# Reshaping a nanobody against a ribosome hibernation promoting factor

The target is a Lentisphaerota ribosome hibernation promoting factor, possibly a single domain of it: MEIIVSGRHFTVTNELKSHVEDKLNAILSDKHLKISSVRVVLSVEKNRSQAEIVVNGKNLSFEADHDAYDMYEAIDKTVLKIEHQLSKRVDKLQDHHKKDSKPVLAEEATEEAAD

The starting nanobody is: DVQLVESGGGLVQAGGSLRLSCAASGFTISDYSMYWGRQAPGKGREWVSGIYADDGTIAYASSVKGRFTISRDNAKNTLYLQMNNLKPEDTALYYCVKAGQPPGGGGLSLEDYYYWGQGTQVTVSS

Folding the sequences together gives this model.
Amino acid sequence: MEIIVSGRHFTVTNELKSHVEDKLNAILSDKHLKISSVRVVLSVEKNRSQAEIVVNGKNLSFEADHDAYDMYEAIDKTVLKIEHQLSKRVDKLQDHHKKDSKPVLAEEATEEAAD
Amino acid sequence: DVQLVESGGGLVQAGGSLRLSCAASGFTISDYSMYWGRQAPGKGREWVSGIYADDGTIAYASSVKGRFTISRDNAKNTLYLQMNNLKPEDTALYYCVKAGQPPGGGGLSLEDYYYWGQGTQVTVSS
Repeated sequence: MEIIVSGRHFTVTNELKSHVEDKLNAILSDKHLKISSVRVVLSVEKNRSQAEIVVNGKNLSFEADHDAYDMYEAIDKTVLKIEHQLSKRVDKLQDHHKKDSKPVLAEEATEEAAD
Repeated sequence: DVQLVESGGGLVQAGGSLRLSCAASGFTISDYSMYWGRQAPGKGREWVSGIYADDGTIAYASSVKGRFTISRDNAKNTLYLQMNNLKPEDTALYYCVKAGQPPGGGGLSLEDYYYWGQGTQVTVSS
């Protein structure tokens, strides 16, 4: 998984980059997810800070953003939004895997048809 | 004017505990996001823990989660960091940080919008 952090209208410090990476690795380390890239854009405009996160992988794409006066708050709240979307996708993948592992759906229909 | 005065640092053996305090003046601490940061010798600054202004959400760096507890006393306008099970890697100058609003204009460093104290030294011996 490659995490790319860039700044719009300011220079992203190593401190901010490390914070973003720490938070994203905490939620994206699941080996069942085939995440190829994560792009983070941090912006500061007047009295607003914004974090935008785009997650791409095999058959998945998430994106979120959040504005706050504080950049660390913007980052953390955006990561929470990604985590929420991620949880829903993991549930769907497990349901899909569960559906694939039950090829006897035709047999279940046979059971009900025998009714 | 904004002032942040850190205290409570010192020398402690590995496994020990310290409680840092940050006395704030010139603003009401509960109105702003507040952080602890640290800088180890020869390294850049690291965000350690924060309390966010909007809902009081608390966050920690993964390296300190479970060992450090951030808190504040609004009546005393004071921020705290309880540090337990200290490790030599925690040796650093610890800073109290107040988030501010950017004054406007592009191209400024993010650090221009944050207020930093002078720090209190924490040294953890093995």

The target site centers on an acidic helical stretch containing Tyr72, Glu73, Asp76 and Lys77, preceded by loop residues Tyr69 and Asp70. Another helix (Glu15 to Lys23), the His9–Phe10 loop and strand residues such as Val44, Arg48 and His66 complete it.

All structures and binding effects here are computed, not measured. Residues are numbered sequentially along each chain, without an antibody numbering scheme. Each round is compared with the parent sequence, the best design so far.

## Round 1: Y35R

What happens when the binder's CDR1 Tyr35 becomes arginine?

Result: The replacement is predicted to be beneficial and enters the parent sequence. Tyr35 hydrogen-bonds to target Asp70 and rests against Asp70 and Tyr72, while Arg35 keeps only the Tyr72 contact. A positive charge may suit this acidic neighborhood, but no salt bridge appears, so the contacts alone do not explain the gain.

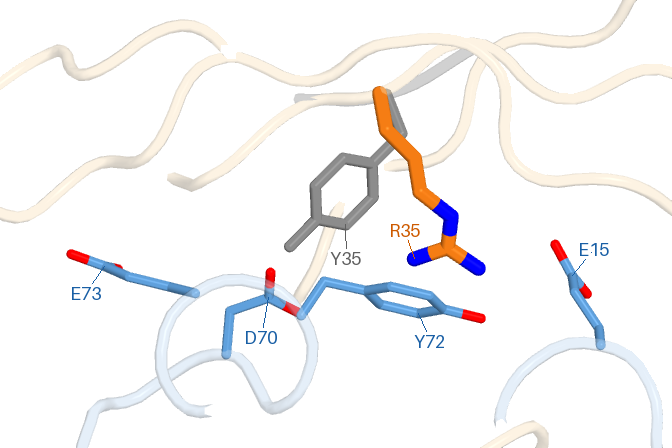
Y35R beside target Glu15, Asp70, Tyr72 and Glu73, with the old side chain gray, the new one orange and target residues blue. These views use one predicted model apiece and draw its polar contacts as dashes; only those that persist from model to model count as bonds in the text.

## Round 2: L110F

How does phenylalanine fare in place of CDR3 Leu110?

Result: The change is predicted to be neutral and is not kept. Leucine nestles among target Phe10, Leu16, Val44 and Met71, whereas phenylalanine touches Leu16 and Tyr72. One set of hydrophobic contacts apparently substitutes for another.

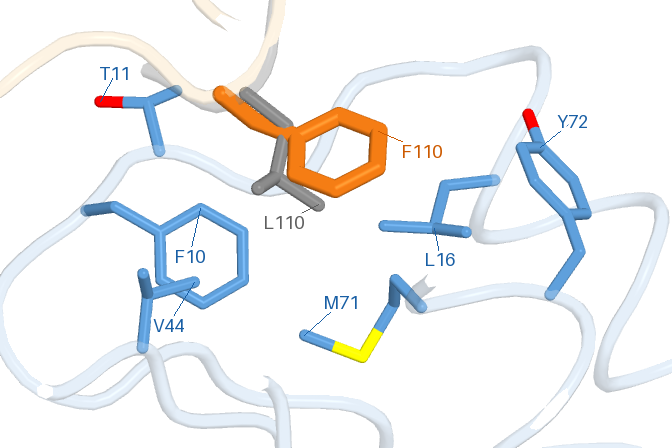
L110F with target Phe10, Leu16, Val44, Met71 and Tyr72.

## Round 3: D55S

What follows from exchanging CDR2 Asp55 for serine?

Result: Serine is predicted to be tolerated, without a gain, so Asp55 stays. Aspartate forms a salt bridge with target Lys77 but lies near the like-charged Glu73. Serine gives up both and hydrogen-bonds to Glu73 through side chain and backbone, plausibly an even trade.

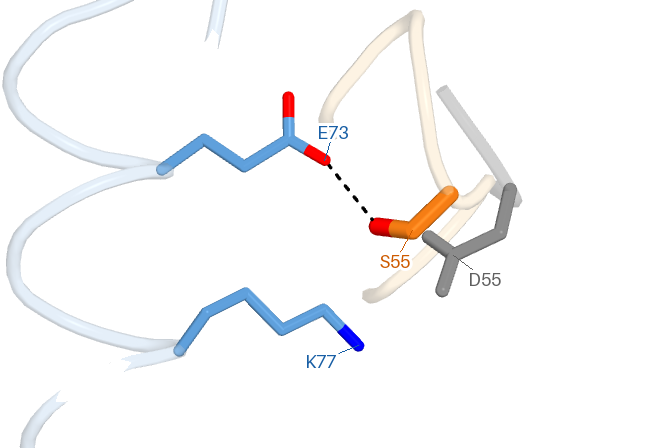
D55S with target Glu73 and Lys77.

## Round 4: Y114L

What does leucine do at CDR3 position 114?

Result: It is predicted to be deleterious and is dropped. Tyr114 hydrogen-bonds to target Asp70 and lies against Tyr72, while leucine, lacking both hydroxyl and ring, makes no lasting contact. Binder Arg35 gains a salt bridge to Asp70, which seems not to compensate.

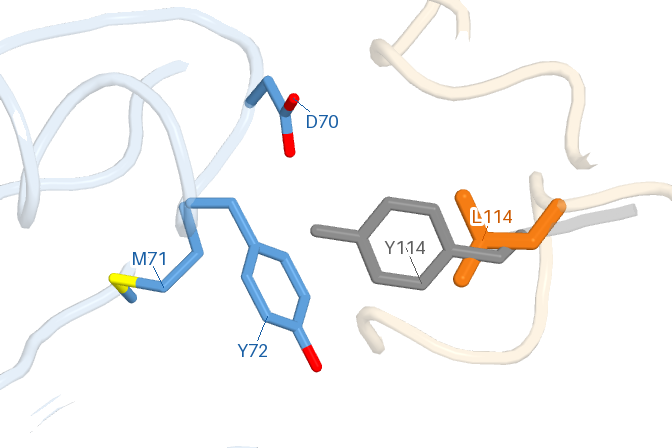
Y114L with target Asp70, Met71 and Tyr72.

## Round 5: Y52L

How does the design respond to leucine in place of CDR2 Tyr52?

Result: The predicted effect is strongly negative, so tyrosine stays. Its ring lies across target Tyr72, Glu73 and Asp76, and its hydroxyl can bond to Asp76. With leucine, no reliable binding arrangement emerges, suggesting that hydrophobicity alone is insufficient here.

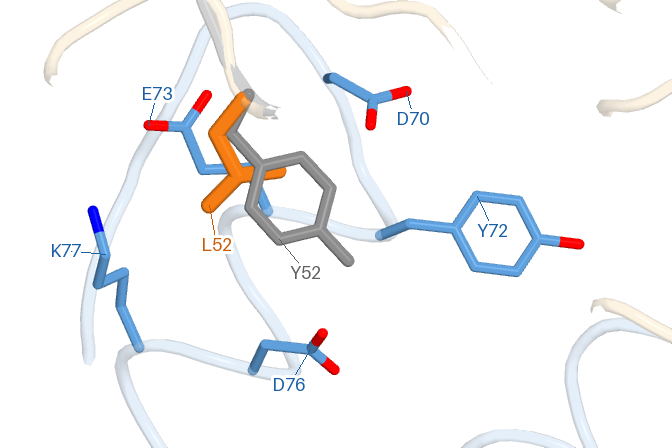
Y52L, overlaid on the parent's pose, with target Tyr72, Glu73 and Asp76.

## Round 6: R35Y, T57I and G100R

What if CDR1 regains Tyr35 while CDR2 takes Ile57 and CDR3 takes Arg100?

Result: The combination scores far below the parent sequence and is discarded. Tyr35 recovers its hydrogen bond to target Asp70, and Ile57 touches Lys77 as threonine does. Arg100 loses glycine's backbone hydrogen bond to target Tyr69. The binder shifts, taking its Leu110 off target Phe10 and Met71 and its Glu111 off Thr13. Crowding at position 100 is conceivable, but no replacement is isolated.

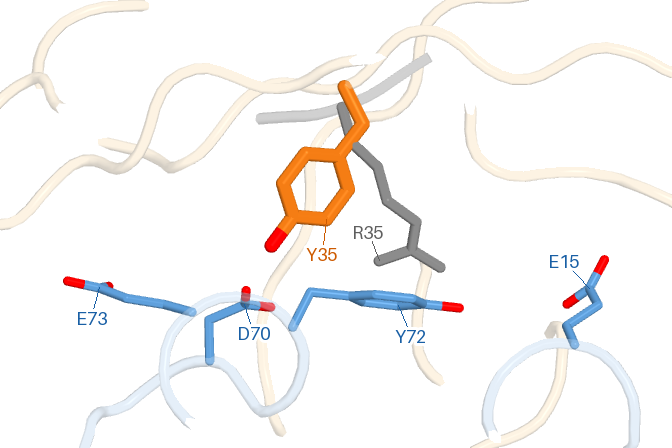
R35Y with target Glu15, Asp70, Tyr72 and Glu73.

## Round 7: S109Y

What comes of enlarging CDR3 Ser109 to tyrosine?

Result: The replacement is predicted to be harmless but no better, and is left out. Serine only grazes target Thr11, while tyrosine settles against it. Binder Leu108 and Glu111 gain hydrogen bonds to target Thr11 and Thr13, respectively, and binder Ala99 leaves Asp70. Extra contacts need not improve a design.

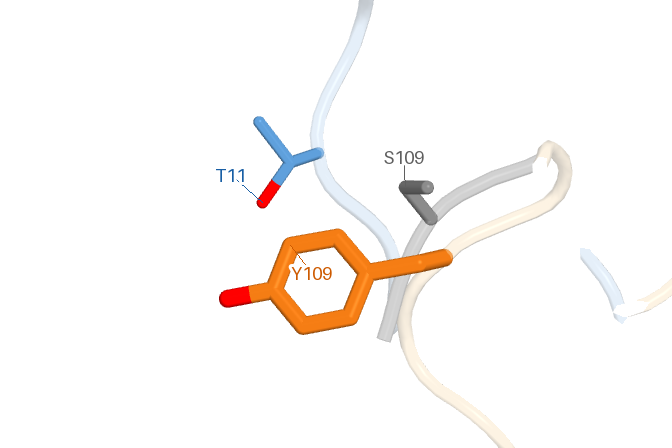
S109Y with target Thr11.

## Round 8: Y52H, D55K and Y114L

How do His52 and Lys55 in CDR2 combine with Leu114 in CDR3?

Result: Together they are predicted to be severely damaging and are not retained. The variant has no dependable pose. It gives up the tyrosines that bond to target Asp76 and Asp70, and puts a positive charge where Asp55 pairs with target Lys77. Y114L is already unfavorable alone, but the other shares cannot be separated.

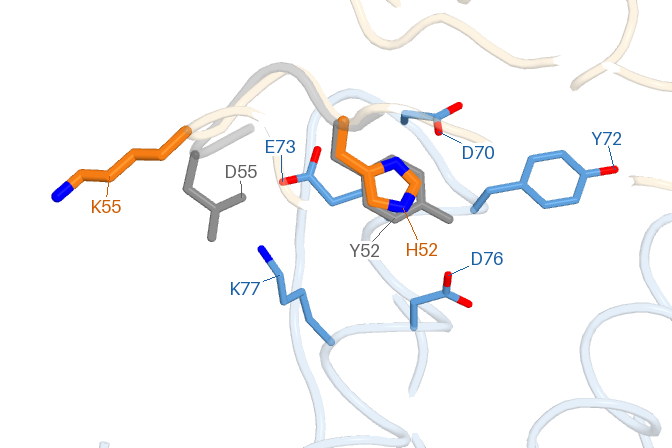
Y52H and D55K, overlaid on the parent's pose, with target Tyr72, Glu73, Asp76 and Lys77.

## Round 9: Y52K

What happens with lysine at CDR2 position 52?

Result: Lysine is predicted to be very harmful, and the parent sequence stands. Its charge might seem to complement target Glu73 and Asp76, yet no trustworthy complex is obtained. As with leucine, the likely loss is tyrosine's broad ring together with its hydrogen bond to Asp76.

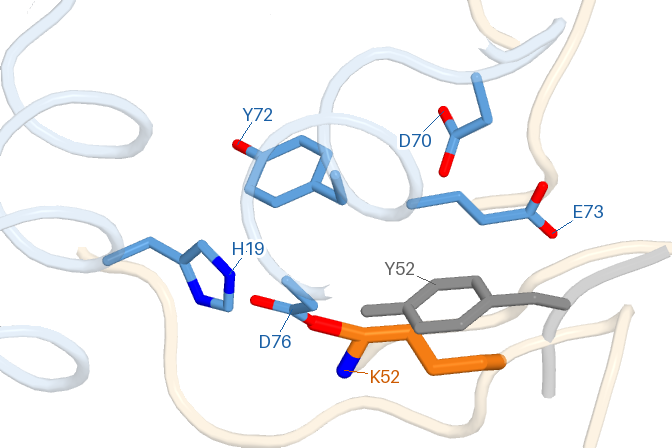
Y52K with target Tyr72, Glu73 and Asp76.

## Round 10: S33I, D55R and L110F

What do Ile33 in CDR1, Arg55 in CDR2 and Phe110 in CDR3 do together?

Result: Their predicted effect is sharply negative, and none is kept. The binder cannot be placed with confidence. Because L110F alone is neutral, suspicion falls on the others: isoleucine may crowd target Asp70, which Ser33 touches, and arginine may repel target Lys77. Neither is tested separately.

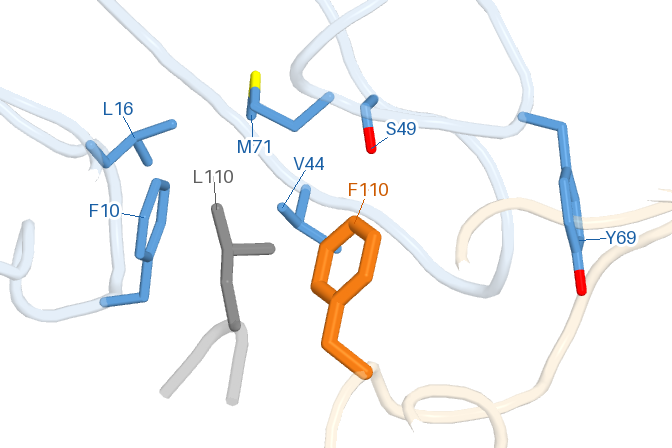
L110F, overlaid on the parent's pose, with target Phe10, Leu16, Val44 and Met71.

## Round 11: S33D, Y52I and Y114R

How does the binder fare with Asp33 in CDR1, Ile52 in CDR2 and Arg114 in CDR3?

Result: This variant scores well below the parent sequence, by a large margin, and is set aside. Its placement is unresolved. Both tyrosines that meet target Tyr72 are gone, and a negative charge replaces the serine beside target Asp70. Losing Tyr52 could be enough, though the causes are mixed.

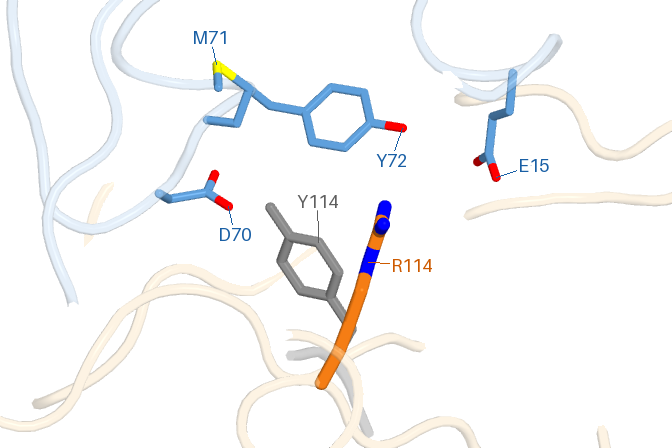
Y114R, overlaid on the parent's pose, with target Asp70, Met71 and Tyr72.

## Round 12: D54E

What does lengthening CDR2 Asp54 to glutamate do?

Result: It is predicted to be advantageous and joins the parent sequence. Aspartate sits against the like-charged target Glu73. Glutamate remains there but adds salt bridges to target Arg48 and Lys77, a hydrogen bond to His66 and a backbone hydrogen bond to Glu73. The extra methylene probably brings these partners within reach, outweighing the lost contact between binder Glu111 and target Thr13.

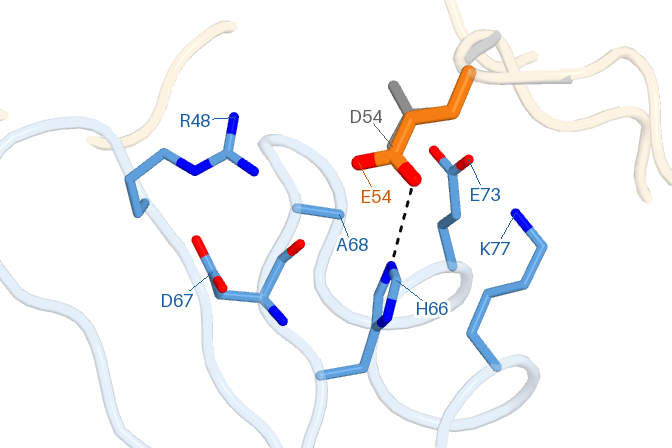
D54E, with the earlier binder overlaid on the new pose, beside target Arg48, His66, Glu73 and Lys77.

## Round 13: R35Y, I58R and Q101P

What follows when CDR1 Tyr35 is paired with CDR2 Arg58 and CDR3 Pro101?

Result: The trio is predicted to be highly deleterious and is not adopted. Tyr35 again bonds to target Asp70, neither residue at 58 engages the target steadily, and Pro101 touches Tyr69 as glutamine does. The binder moves, and its Tyr113 gains a hydrogen bond to the target Lys46 backbone. However, binder Glu54 loses target His66 and Lys77, and binder Thr57 also leaves Lys77. These losses may explain the decline, but which replacement causes them is unknown.

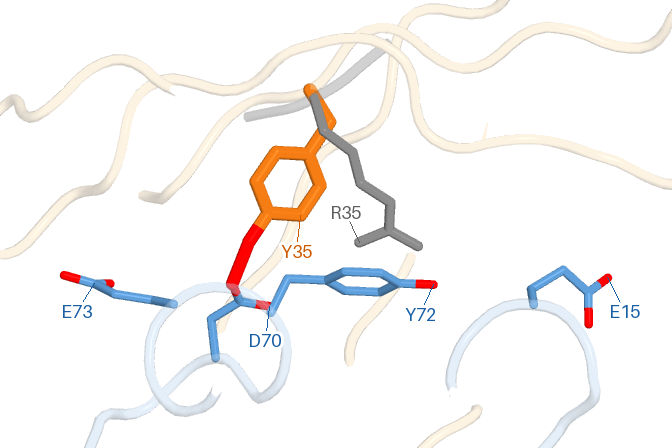
R35Y with target Glu15, Asp70, Tyr72 and Glu73.

## Round 14: G106Q

How does glutamine compare with CDR3 Gly106?

Result: The replacement is predicted to be neutral, so glycine remains. Glycine just brushes target His9, and glutamine finds no stable partner. Binder Glu111 moves away from the like-charged target Glu15, without evident benefit.

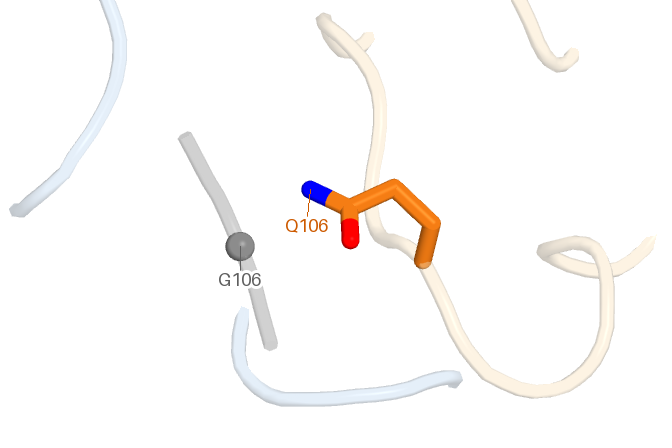
G106Q, with the earlier binder overlaid on the new pose and no target residue near enough to draw.

## Round 15: T57L, G106Q and G107P

What happens when Leu57 in CDR2 accompanies Gln106 and Pro107 in CDR3?

Result: The set is predicted to be helpful, and all three enter the parent sequence. Leu57 keeps threonine's contact with target Lys77 and also reaches Leu80. Gln106 only skims target His9. Pro107 trades glycine's backbone hydrogen bond with His9 for contact with target Val44, and may stiffen the loop. Since G106Q alone is neutral, the new hydrophobic contacts are plausible contributors, though neither is isolated.

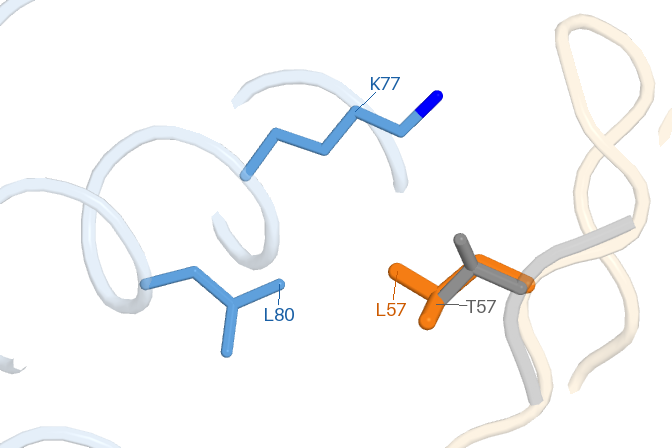
T57L with target Lys77 and Leu80.

## Round 16: Y113S

What is the effect of shrinking CDR3 Tyr113 to serine?

Result: Serine is predicted to be tolerated, with no advantage, and is not kept. Tyrosine makes only glancing contact with target Val44, and serine makes no steady contact, so there is apparently little to lose.

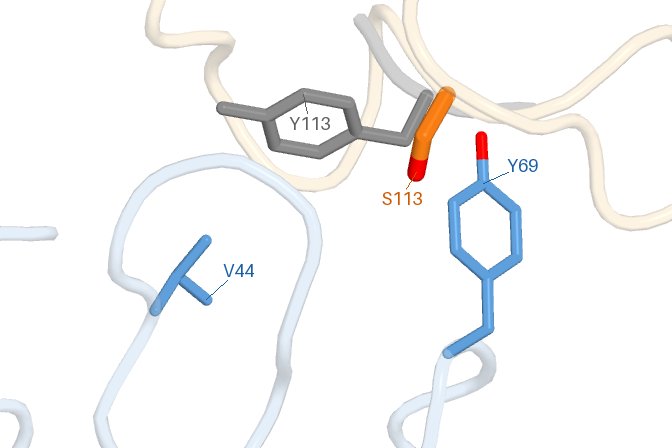
Y113S with target Val44 and Tyr69.

## The final design

The best design carries Y35R, D54E, T57L, G106Q and G107P. It scores far above the starting nanobody, and its interface is predicted with confidence.

Its sequence is: DVQLVESGGGLVQAGGSLRLSCAASGFTISDYSMRWGRQAPGKGREWVSGIYAEDGLIAYASSVKGRFTISRDNAKNTLYLQMNNLKPEDTALYYCVKAGQPPGGQPLSLEDYYYWGQGTQVTVSS

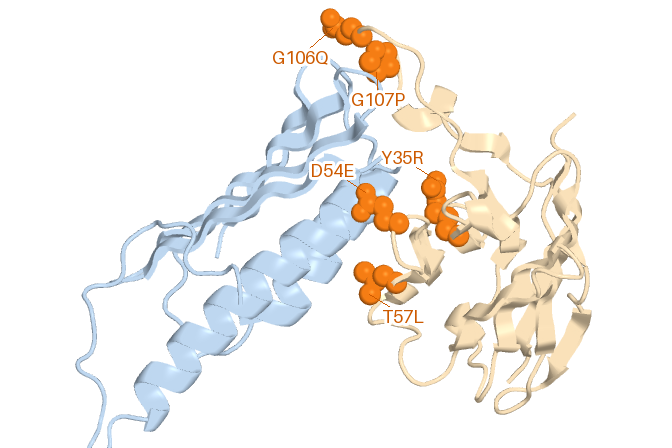
The final complex, with the target pale blue, the binder pale orange and side chains that differ from the start as orange spheres.

## What does this target want from a binder?

The predictions favor tyrosine at binder positions 52 and 114. In the final model, Tyr52 covers target Tyr72 and Glu73 and bonds to Asp76, while Tyr114 bonds to Asp70 and the Met71 backbone. Arginine is preferred over tyrosine at binder position 35, beside target Tyr72, and glutamate over aspartate at 54, where it reaches Arg48, His66 and Lys77.

Hydrophobic side chains appear suitable around this core: binder Leu57 by target Leu80, Pro107 by Val44, and Leu110 by Phe10 and Met71. The untested framework contributes too, with binder Trp47 against target His19, Lys23 and Tyr72, Arg45 paired with Glu15, and Tyr60 and Ser62 bonding to Lys23 and Asp22. Binder positions 106, 109, 110 and 113 tolerate the single replacements tried, and 55 accepts serine.

Above all, the predictions argue against replacing Tyr52, and also against leucine at 114. A positive charge at 55, a bulky or acidic residue at 33, and arginine at 100 deserve caution, although each is seen only in an unfavorable combination.